# Mutating a minibinder against a bacterial antitoxin

The target is a bacterial antitoxin, or possibly one domain of it.

Target sequence: MRDNELILEILHQIQESAQKVIQRFQIISKPNDFTDTSNGVEKMDAICMMLIVIGESLKKLDKLTDNDLLSKYPDIDWKKAKGMRDIITHHYADINADTVFFTCKRKIPDLLVTIQKIINDLKV

Starting sequence of the 88-residue minibinder: MSEAAKEAIEVIEKLNPEKSASEHLRAFIEFSEIVKKVESPRERLELLEAMEEKLESLESPEASQVLWLLEALIDQAEEEAEEAEAAQ

Computed backbone of the complex, before any changes:
């Protein structure tokens, strides 16, 4: 029997981090908004920090569940999502605004929905 | 085929499994900047999909790290192509 309380705690951390990405992204309408002002650069930096936290938390969750939880939700490619953390941590200076922008726009909402589904499934 | 599209294809053709993760990331970023210059949304999507196919064919952990980022661009390009065609 898995320790659902610890698993739920990590899932809630991922949920909160994804929600912060979405919140910070709300005022960003195009990729250049990240680079054209100091406020946009601050948003991009904050978002990238949350993407790192998400990736770390996903790795921790896989380790705790012996890879047996996230794999049940194949709508997200979890291996690729975890790989993003390595890219950002070690190669942040090379990442462009377009890549961050479309990750926020296209990937983070689906991640959040799936994380919420997992949380709900475990509480039943 | 536009000059930008030819440049994008050249980036795809230079990918190989011996490149480091950072070398793959830099190629992906260069590629993404070139693709933005391609005017046709359908052509942009086709180029992005060709990049994904190439990266997957390398069967390299270092190459696979950029795939989630690339898929975000593909998802966006799919919507752009659909919107452009619906507007016709």
């Amino acid at each position: 029997m898995r320790d659902n309380e610890l698993i739920l705690e990590i899932l809630h951390q991922i949920q909160e981090s994804a929600q912060k990405v979405i919140q910070r992204f709300q005022i960003i309408s195009k990729p250049n908004d990240f680079t054209d002002t100091s406020n946009g650069v601050e948003k991009m930096d904050a978002i990238c920090m949350m993407l790192i936290v998400i990736g770390e938390s996903l790795k921790k969750l896989d380790k705790l569940t012996d890879n047996d939880l996230l794999s049940k939700y194949p709508d997200i490619d979890w291996k690729k999502a975890k790989g993003m953390r390595d890219i950002i941590t070690h190669h942040y200076a090379d990442i462009n605004a377009d890549t961050v922008f479309f990750t926020c726009k296209r990937k983070i909402p689906d991640l959040l929905v799936t994380i919420q589904k997992i949380i709900n499934d475990l509480k039943v | 085929m536009s000059e930008a599209a030819k440049e994008a294809i050249e980036v795809i053709e230079k990918l190989n499994p011996e490149k480091s993760a950072s070398e793959h990331l830099r190629a992906f970023i260069e590629f993404s900047e070139i693709v933005k210059k391609v005017e046709s949304p359908r052509e942009r999507l086709e180029l992005l999909e060709a990049m994904e196919e190439k990266l997957e064919s390398l069967e390299s952990p270092e190459a696979s790290q950029v795939l989630w980022l690339l898929e975000a661009l593909i998802d966006q390009a799919e919507e752009e192509a659909e919107e452009a065609e619906a507007a016709q």

The target's site is mostly helical, with hydrophobic M84, I87 and F102 among basic K80, R106 and K107 and acidic D86, D94 and D98. The binder meets it mainly through helices 2 and 4.

Every binding outcome here is computed from a predicted structure, and nothing is measured. Each variant mutates the incumbent, the best binder so far, and is compared with it.

## E to L at position 79

Q: Binder E79, in helix 4, rests against target R106 and forms a salt bridge with it. What does leucine do here?

A: Predicted binding is stronger, and the variant becomes the incumbent. L79 still lies against R106, suggesting that nonpolar contact is enough. Binder V66 and W68 gain contacts with target I87 and I108 respectively, while binder Q76 loses its hydrogen bond to target K105.

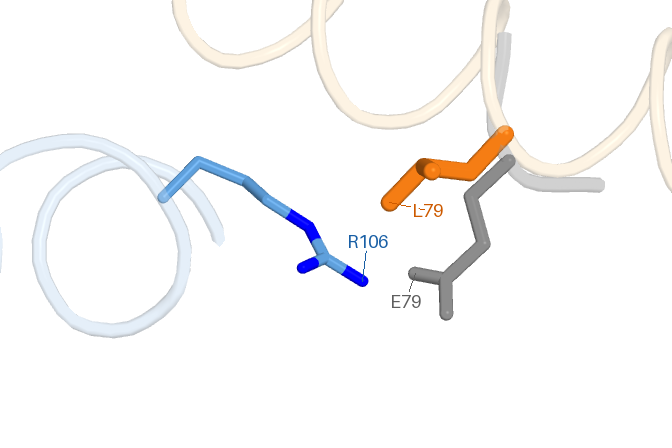
E to L at position 79 beside target R106, with the old side chain gray, the new one orange and the target blue. Only one of the repeated predictions is pictured each time, with dashes for its possible hydrogen bonds; the text goes by what most predictions agree on, which may be fewer bonds.

## E to G at position 71

Q: Binder E71, in helix 4, forms salt bridges with target K80 and K107. How does glycine compare?

A: The mutation is computed to be favorable and is kept. G71 only grazes K107. The lost bridges do not explain the gain, though glutamate may pay more to shed water here than they repay.

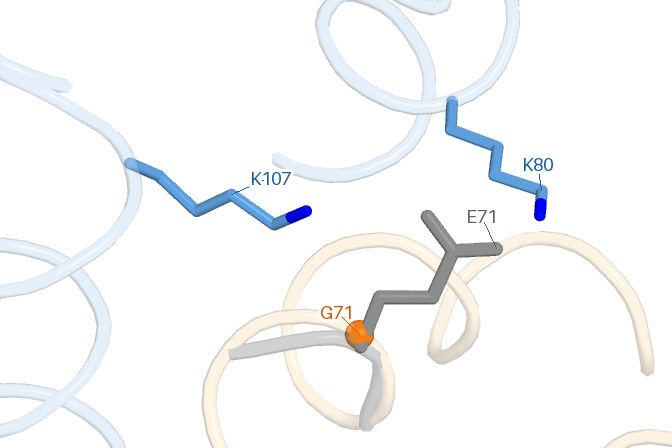
E to G at position 71, with target K80 and K107.

## Q to M at position 65

Q: Binder Q65, in helix 4, lies against target D86 and I87. What happens with methionine?

A: Predicted binding is far weaker, so Q65 stays. No reliable pose emerges. Glutamine's polar amide may suit this partly charged surface better than a nonpolar chain.

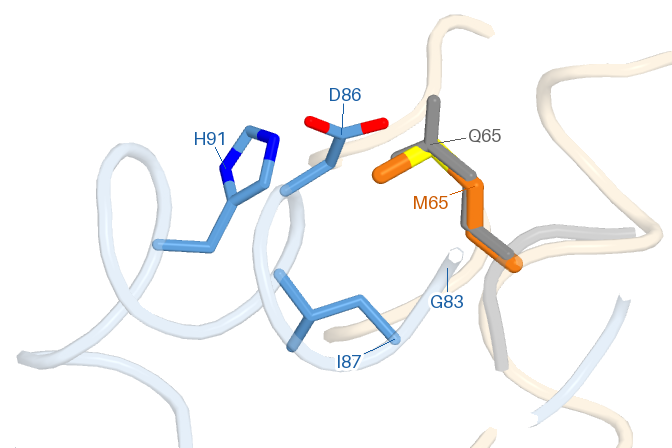
Q to M at position 65, with target G83, D86, I87 and H91.

## Q to L at position 65

Q: What if leucine takes the place of binder Q65 against target D86 and I87?

A: This is expected to reduce affinity greatly and is dropped. The binder's placement is uncertain, but a second hydrophobic substitute faring poorly suggests that the amide matters.

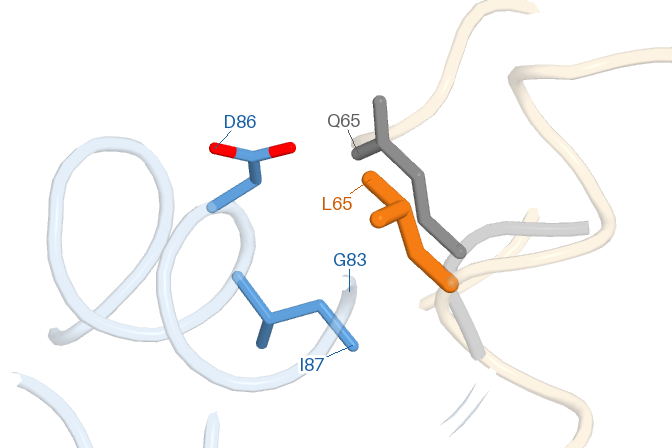
Q to L at position 65, with target G83, D86 and I87.

## D to E at position 75

Q: Binder D75, in helix 4, touches target R106 and forms a salt bridge with K107. How does glutamate fare?

A: The modelled interaction gets much weaker, and D75 remains. The complex has no dependable pose. Since the charge is unchanged, the extra length is the likely problem.

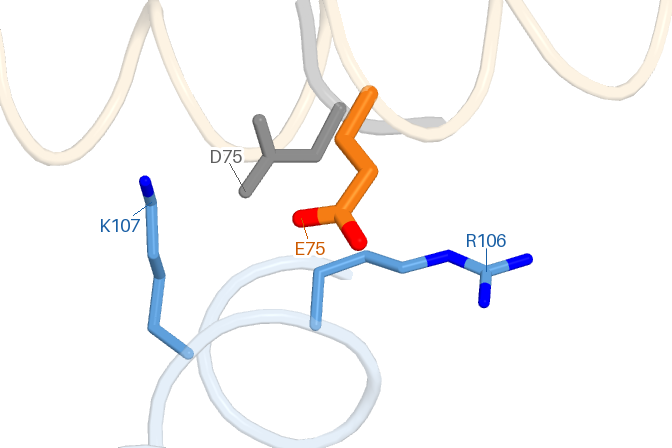
D to E at position 75, with target R106 and K107.

## L to A at position 73

Q: Binder L73, in helix 4, sits against target F102. What follows from alanine?

A: The mutation is computed to be strongly unfavorable and is discarded. The binder cannot be placed with confidence, perhaps because alanine is too short to cover the aromatic ring.

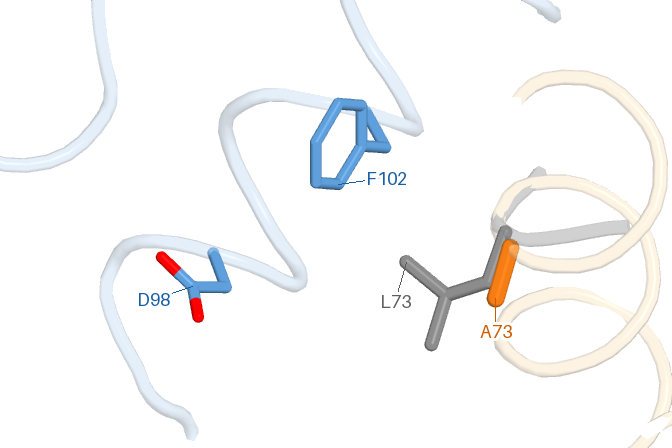
L to A at position 73, with target D98 and F102.

## G to P at position 71

Q: Binder G71 just brushes target K107. What does proline change?

A: Predicted binding is much weaker, so glycine stays. No trustworthy pose results. Proline lacks a backbone hydrogen-bond donor and probably distorts helix 4.

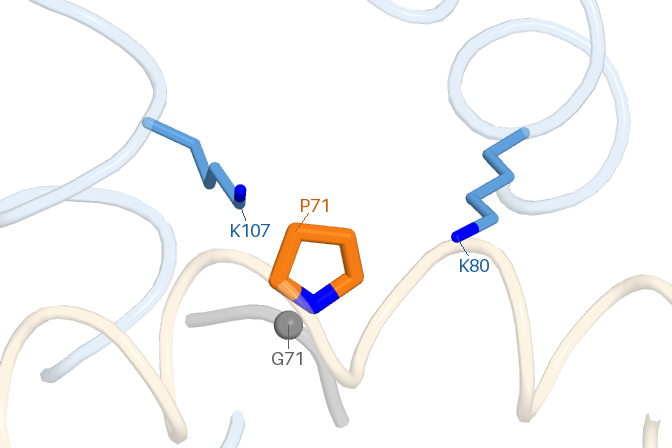
G to P at position 71, laid onto the earlier design's pose, with target K80 and K107.

## E to Y at position 52 and Q to E at position 76

Q: Binder E52, in helix 3, forms a salt bridge with target K80. Binder Q76, in helix 4, touches target F102 and hydrogen-bonds to R106. What happens when they become tyrosine and glutamate?

A: The pair is expected to reduce affinity sharply, and neither is kept. The pose is unresolved. Losing the bridge or placing a charge beside F102 could be responsible, but the effects cannot be separated.

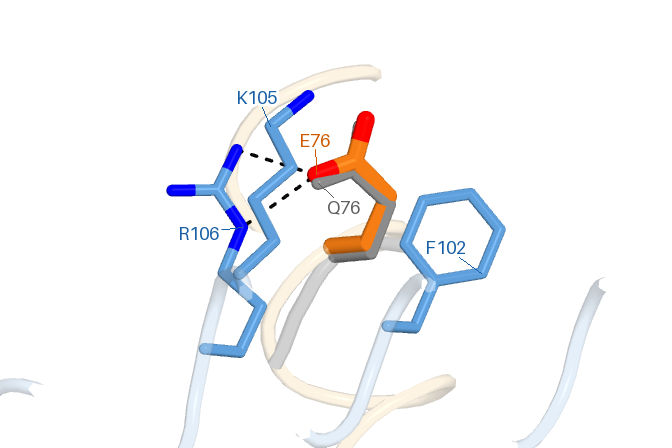
Q to E at position 76, with target F102, K105 and R106.

## A to Q at position 72

Q: Binder A72, in helix 4, tucks against target F102 and K107. How does glutamine compare?

A: The modelled interaction gets far weaker, leaving the incumbent in place. No convincing pose appears, plausibly because the longer side chain crowds the target helix.

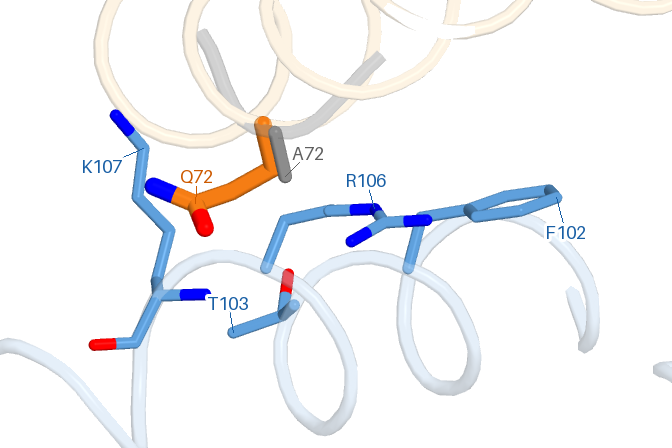
A to Q at position 72, laid onto the earlier design's pose, with target F102, T103, R106 and K107.

## L to Y at position 69

Q: Binder L69, in helix 4, contacts target M84 and T99. What does tyrosine do?

A: It is computed to be unfavorable, and L69 stays. Y69 hydrogen-bonds to the M84 backbone and also reaches target I87 and T103, but binder V66 loses I87. The ring may win its contacts at its neighbors' expense.

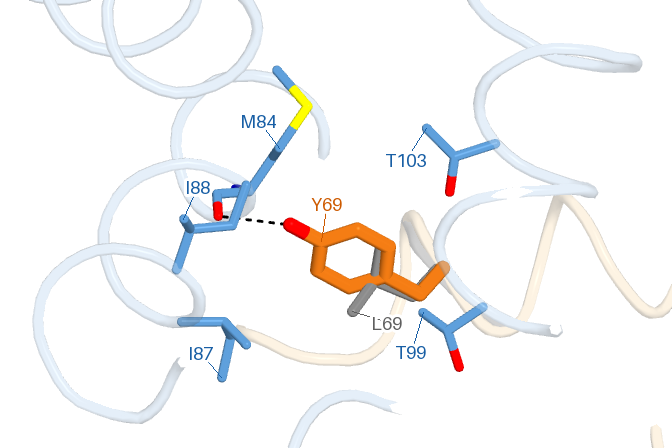
L to Y at position 69, with target M84, I87, I88, T99 and T103.

## D to F at position 75

Q: Binder D75 pairs with target K107 and touches R106. What about phenylalanine?

A: Predicted binding is far weaker, and the variant is dropped. Its pose is unreliable. The ring removes the charge and adds bulk, and either could hurt.

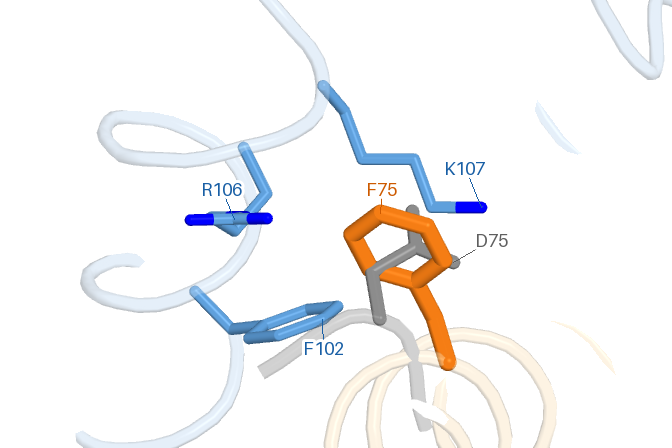
D to F at position 75, with target F102, R106 and K107.

## W to F at position 68

Q: Binder W68, in helix 4, nestles among target K80, A81, M84, T103, K107 and I108. How does phenylalanine fare?

A: The mutation is expected to enhance affinity and is carried forward. F68 keeps these contacts except I108, and binder R26 gains a salt bridge with target D94. The smaller ring may let the binder settle more comfortably.

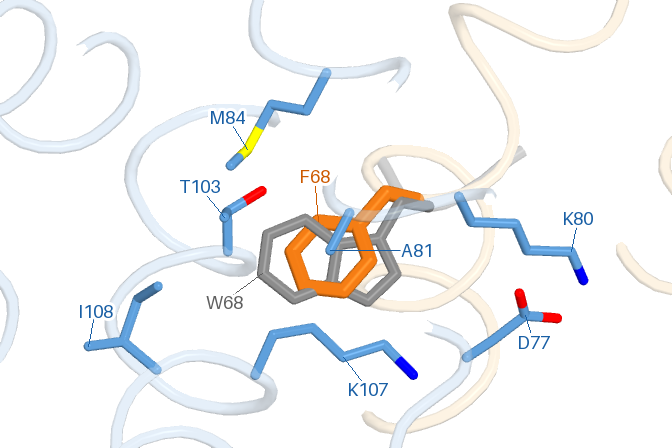
W to F at position 68, with target K80, A81, M84, T103, K107 and I108.

## S to Q at position 22

Q: Binder S22, in helix 2, makes only glancing contact with target H91 and D94. What happens with glutamine?

A: The modelled interaction gets stronger, giving a new incumbent. Q22 rests on H91 and hydrogen-bonds to D94, so its longer polar reach probably accounts for the gain.

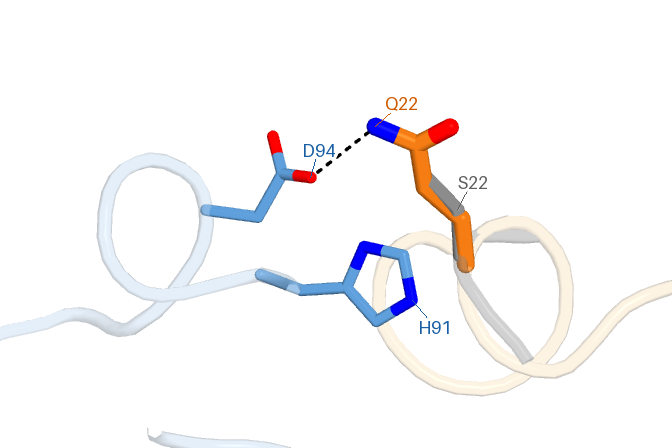
S to Q at position 22, with target H91 and D94.

## D to G at position 75

Q: Binder D75 still contacts target R106 and bridges to K107. What does glycine change?

A: The change is computed to be highly unfavorable, so aspartate remains. G75 hardly reaches R106 and the bridge is gone. Binder L69 also loses target M84, although binder S32 and A72 gain contacts. Taken with glutamate and phenylalanine, this suggests a need for a short acidic side chain.

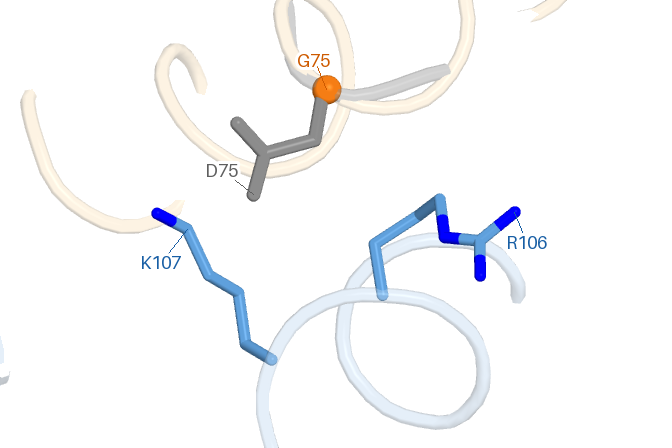
D to G at position 75, with target R106 and K107.

## I to N at position 29 and A to G at position 72

Q: Binder I29, in helix 2, touches target N96, while binder A72 now lies against target F102 and T103. How do asparagine and glycine fare together?

A: Predicted binding is stronger, and both are kept. N29 hydrogen-bonds to the backbone of target D94, and G72 skims target F102, T103, R106 and K107. Binder F28 gains target T99, binder L25 loses target H91, and binder D75 nears the like-charged target D110. The new bond or the reduced bulk may help, but neither mutation is tested alone.

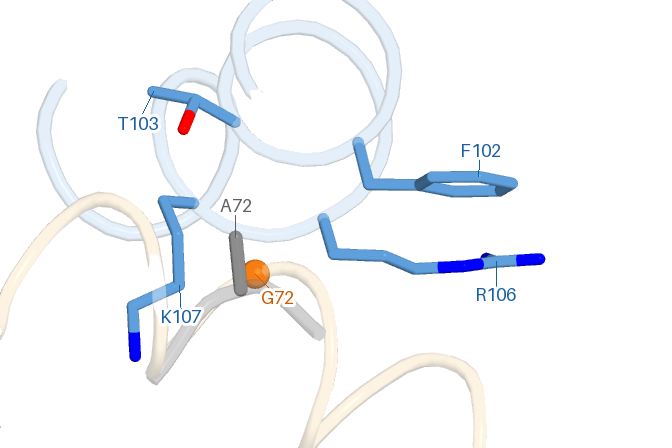
A to G at position 72, with target F102, T103, R106 and K107.

## F to Y at position 28

Q: Binder F28, in helix 2, leans on target T99. What does tyrosine's hydroxyl do?

A: A large reduction in affinity is expected, so F28 stays. Y28 hydrogen-bonds to T99, but binder L69 loses target M84, and target N96 switches its hydrogen bond from binder E33 to N29. Accommodating the hydroxyl may disturb the surrounding fit.

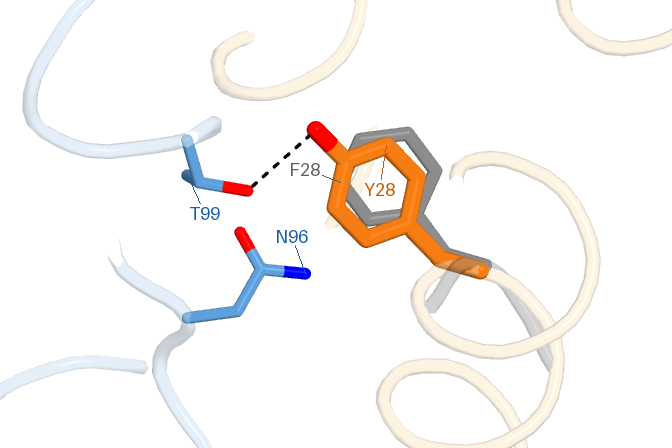
F to Y at position 28, with target N96 and T99.

## G to Q at position 71

Q: Binder G71 lightly touches target K107. How does glutamine compare?

A: Predicted binding is about the same, and the incumbent stands. Q71 lies against K107, and binder L73 gains target T99. Since a long neutral residue is tolerated, the earlier gain here probably comes from removing glutamate's charge.

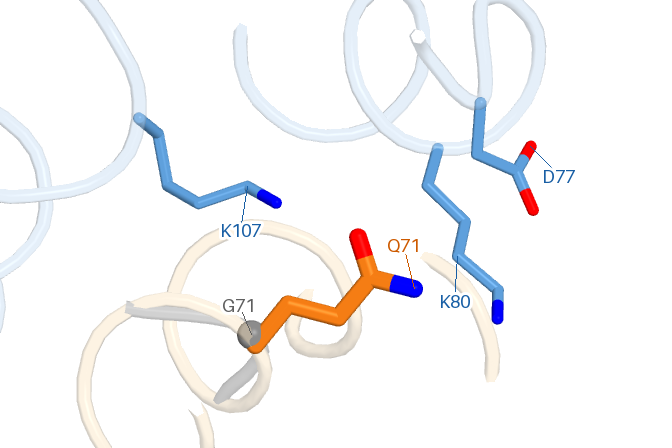
G to Q at position 71, with target D77, K80 and K107.

## Q to Y at position 65

Q: Binder Q65 now contacts target G83, D86 and I87. What happens with tyrosine?

A: The modelled interaction gets much weaker, and Q65 is retained. Y65 keeps D86 and I87 but loses G83, and target N96 again trades binder E33 for N29. As with methionine and leucine, glutamine's shape and amide seem hard to replace.

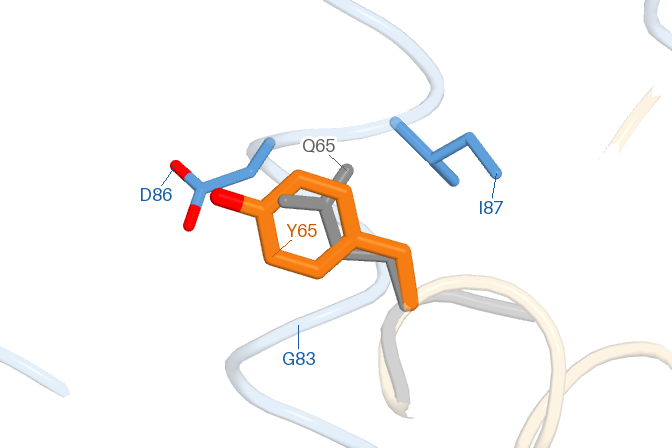
Q to Y at position 65, with target G83, D86 and I87.

## The best design

The last incumbent carries Q22, N29, F68, G71, G72 and L79. Its predicted binding is far stronger than that of the starting design, and its interface is modelled with confidence.

Final sequence: MSEAAKEAIEVIEKLNPEKSAQEHLRAFNEFSEIVKKVESPRERLELLEAMEEKLESLESPEASQVLFLLGGLIDQAELEAEEAEAAQ

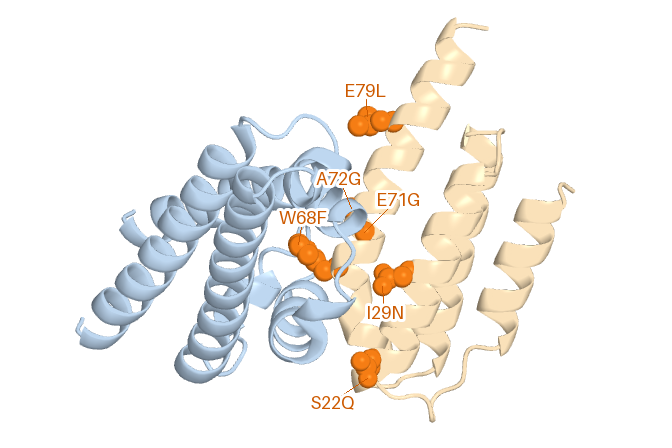
The final complex, with the target pale blue, the binder pale orange and side chains that differ from the start as orange spheres.

## What this target wants from a binder

On binder helix 4, the predictions favor a hydrophobic face of moderate bulk: F68 and L69 at target M84, L73 at target F102, and L79 along target R106. They also favor glutamine at 65 and aspartate at 75, where every replacement tried is computed to be strongly unfavorable. Position 71 takes neutral glycine or glutamine. A small residue at 72 and glutamine at 76 appear suitable, though that evidence rests partly or wholly on paired mutations.

On binder helix 2, the favored design keeps F28 against target T99 and gathers polar side chains around target D94, with hydrogen bonds from Q22 and N29 and a salt bridge from R26.

The predictions argue against proline or glutamate at 71, a long side chain at 72, alanine at 73, and tyrosine at 28 or 69, even where it adds a hydrogen bond.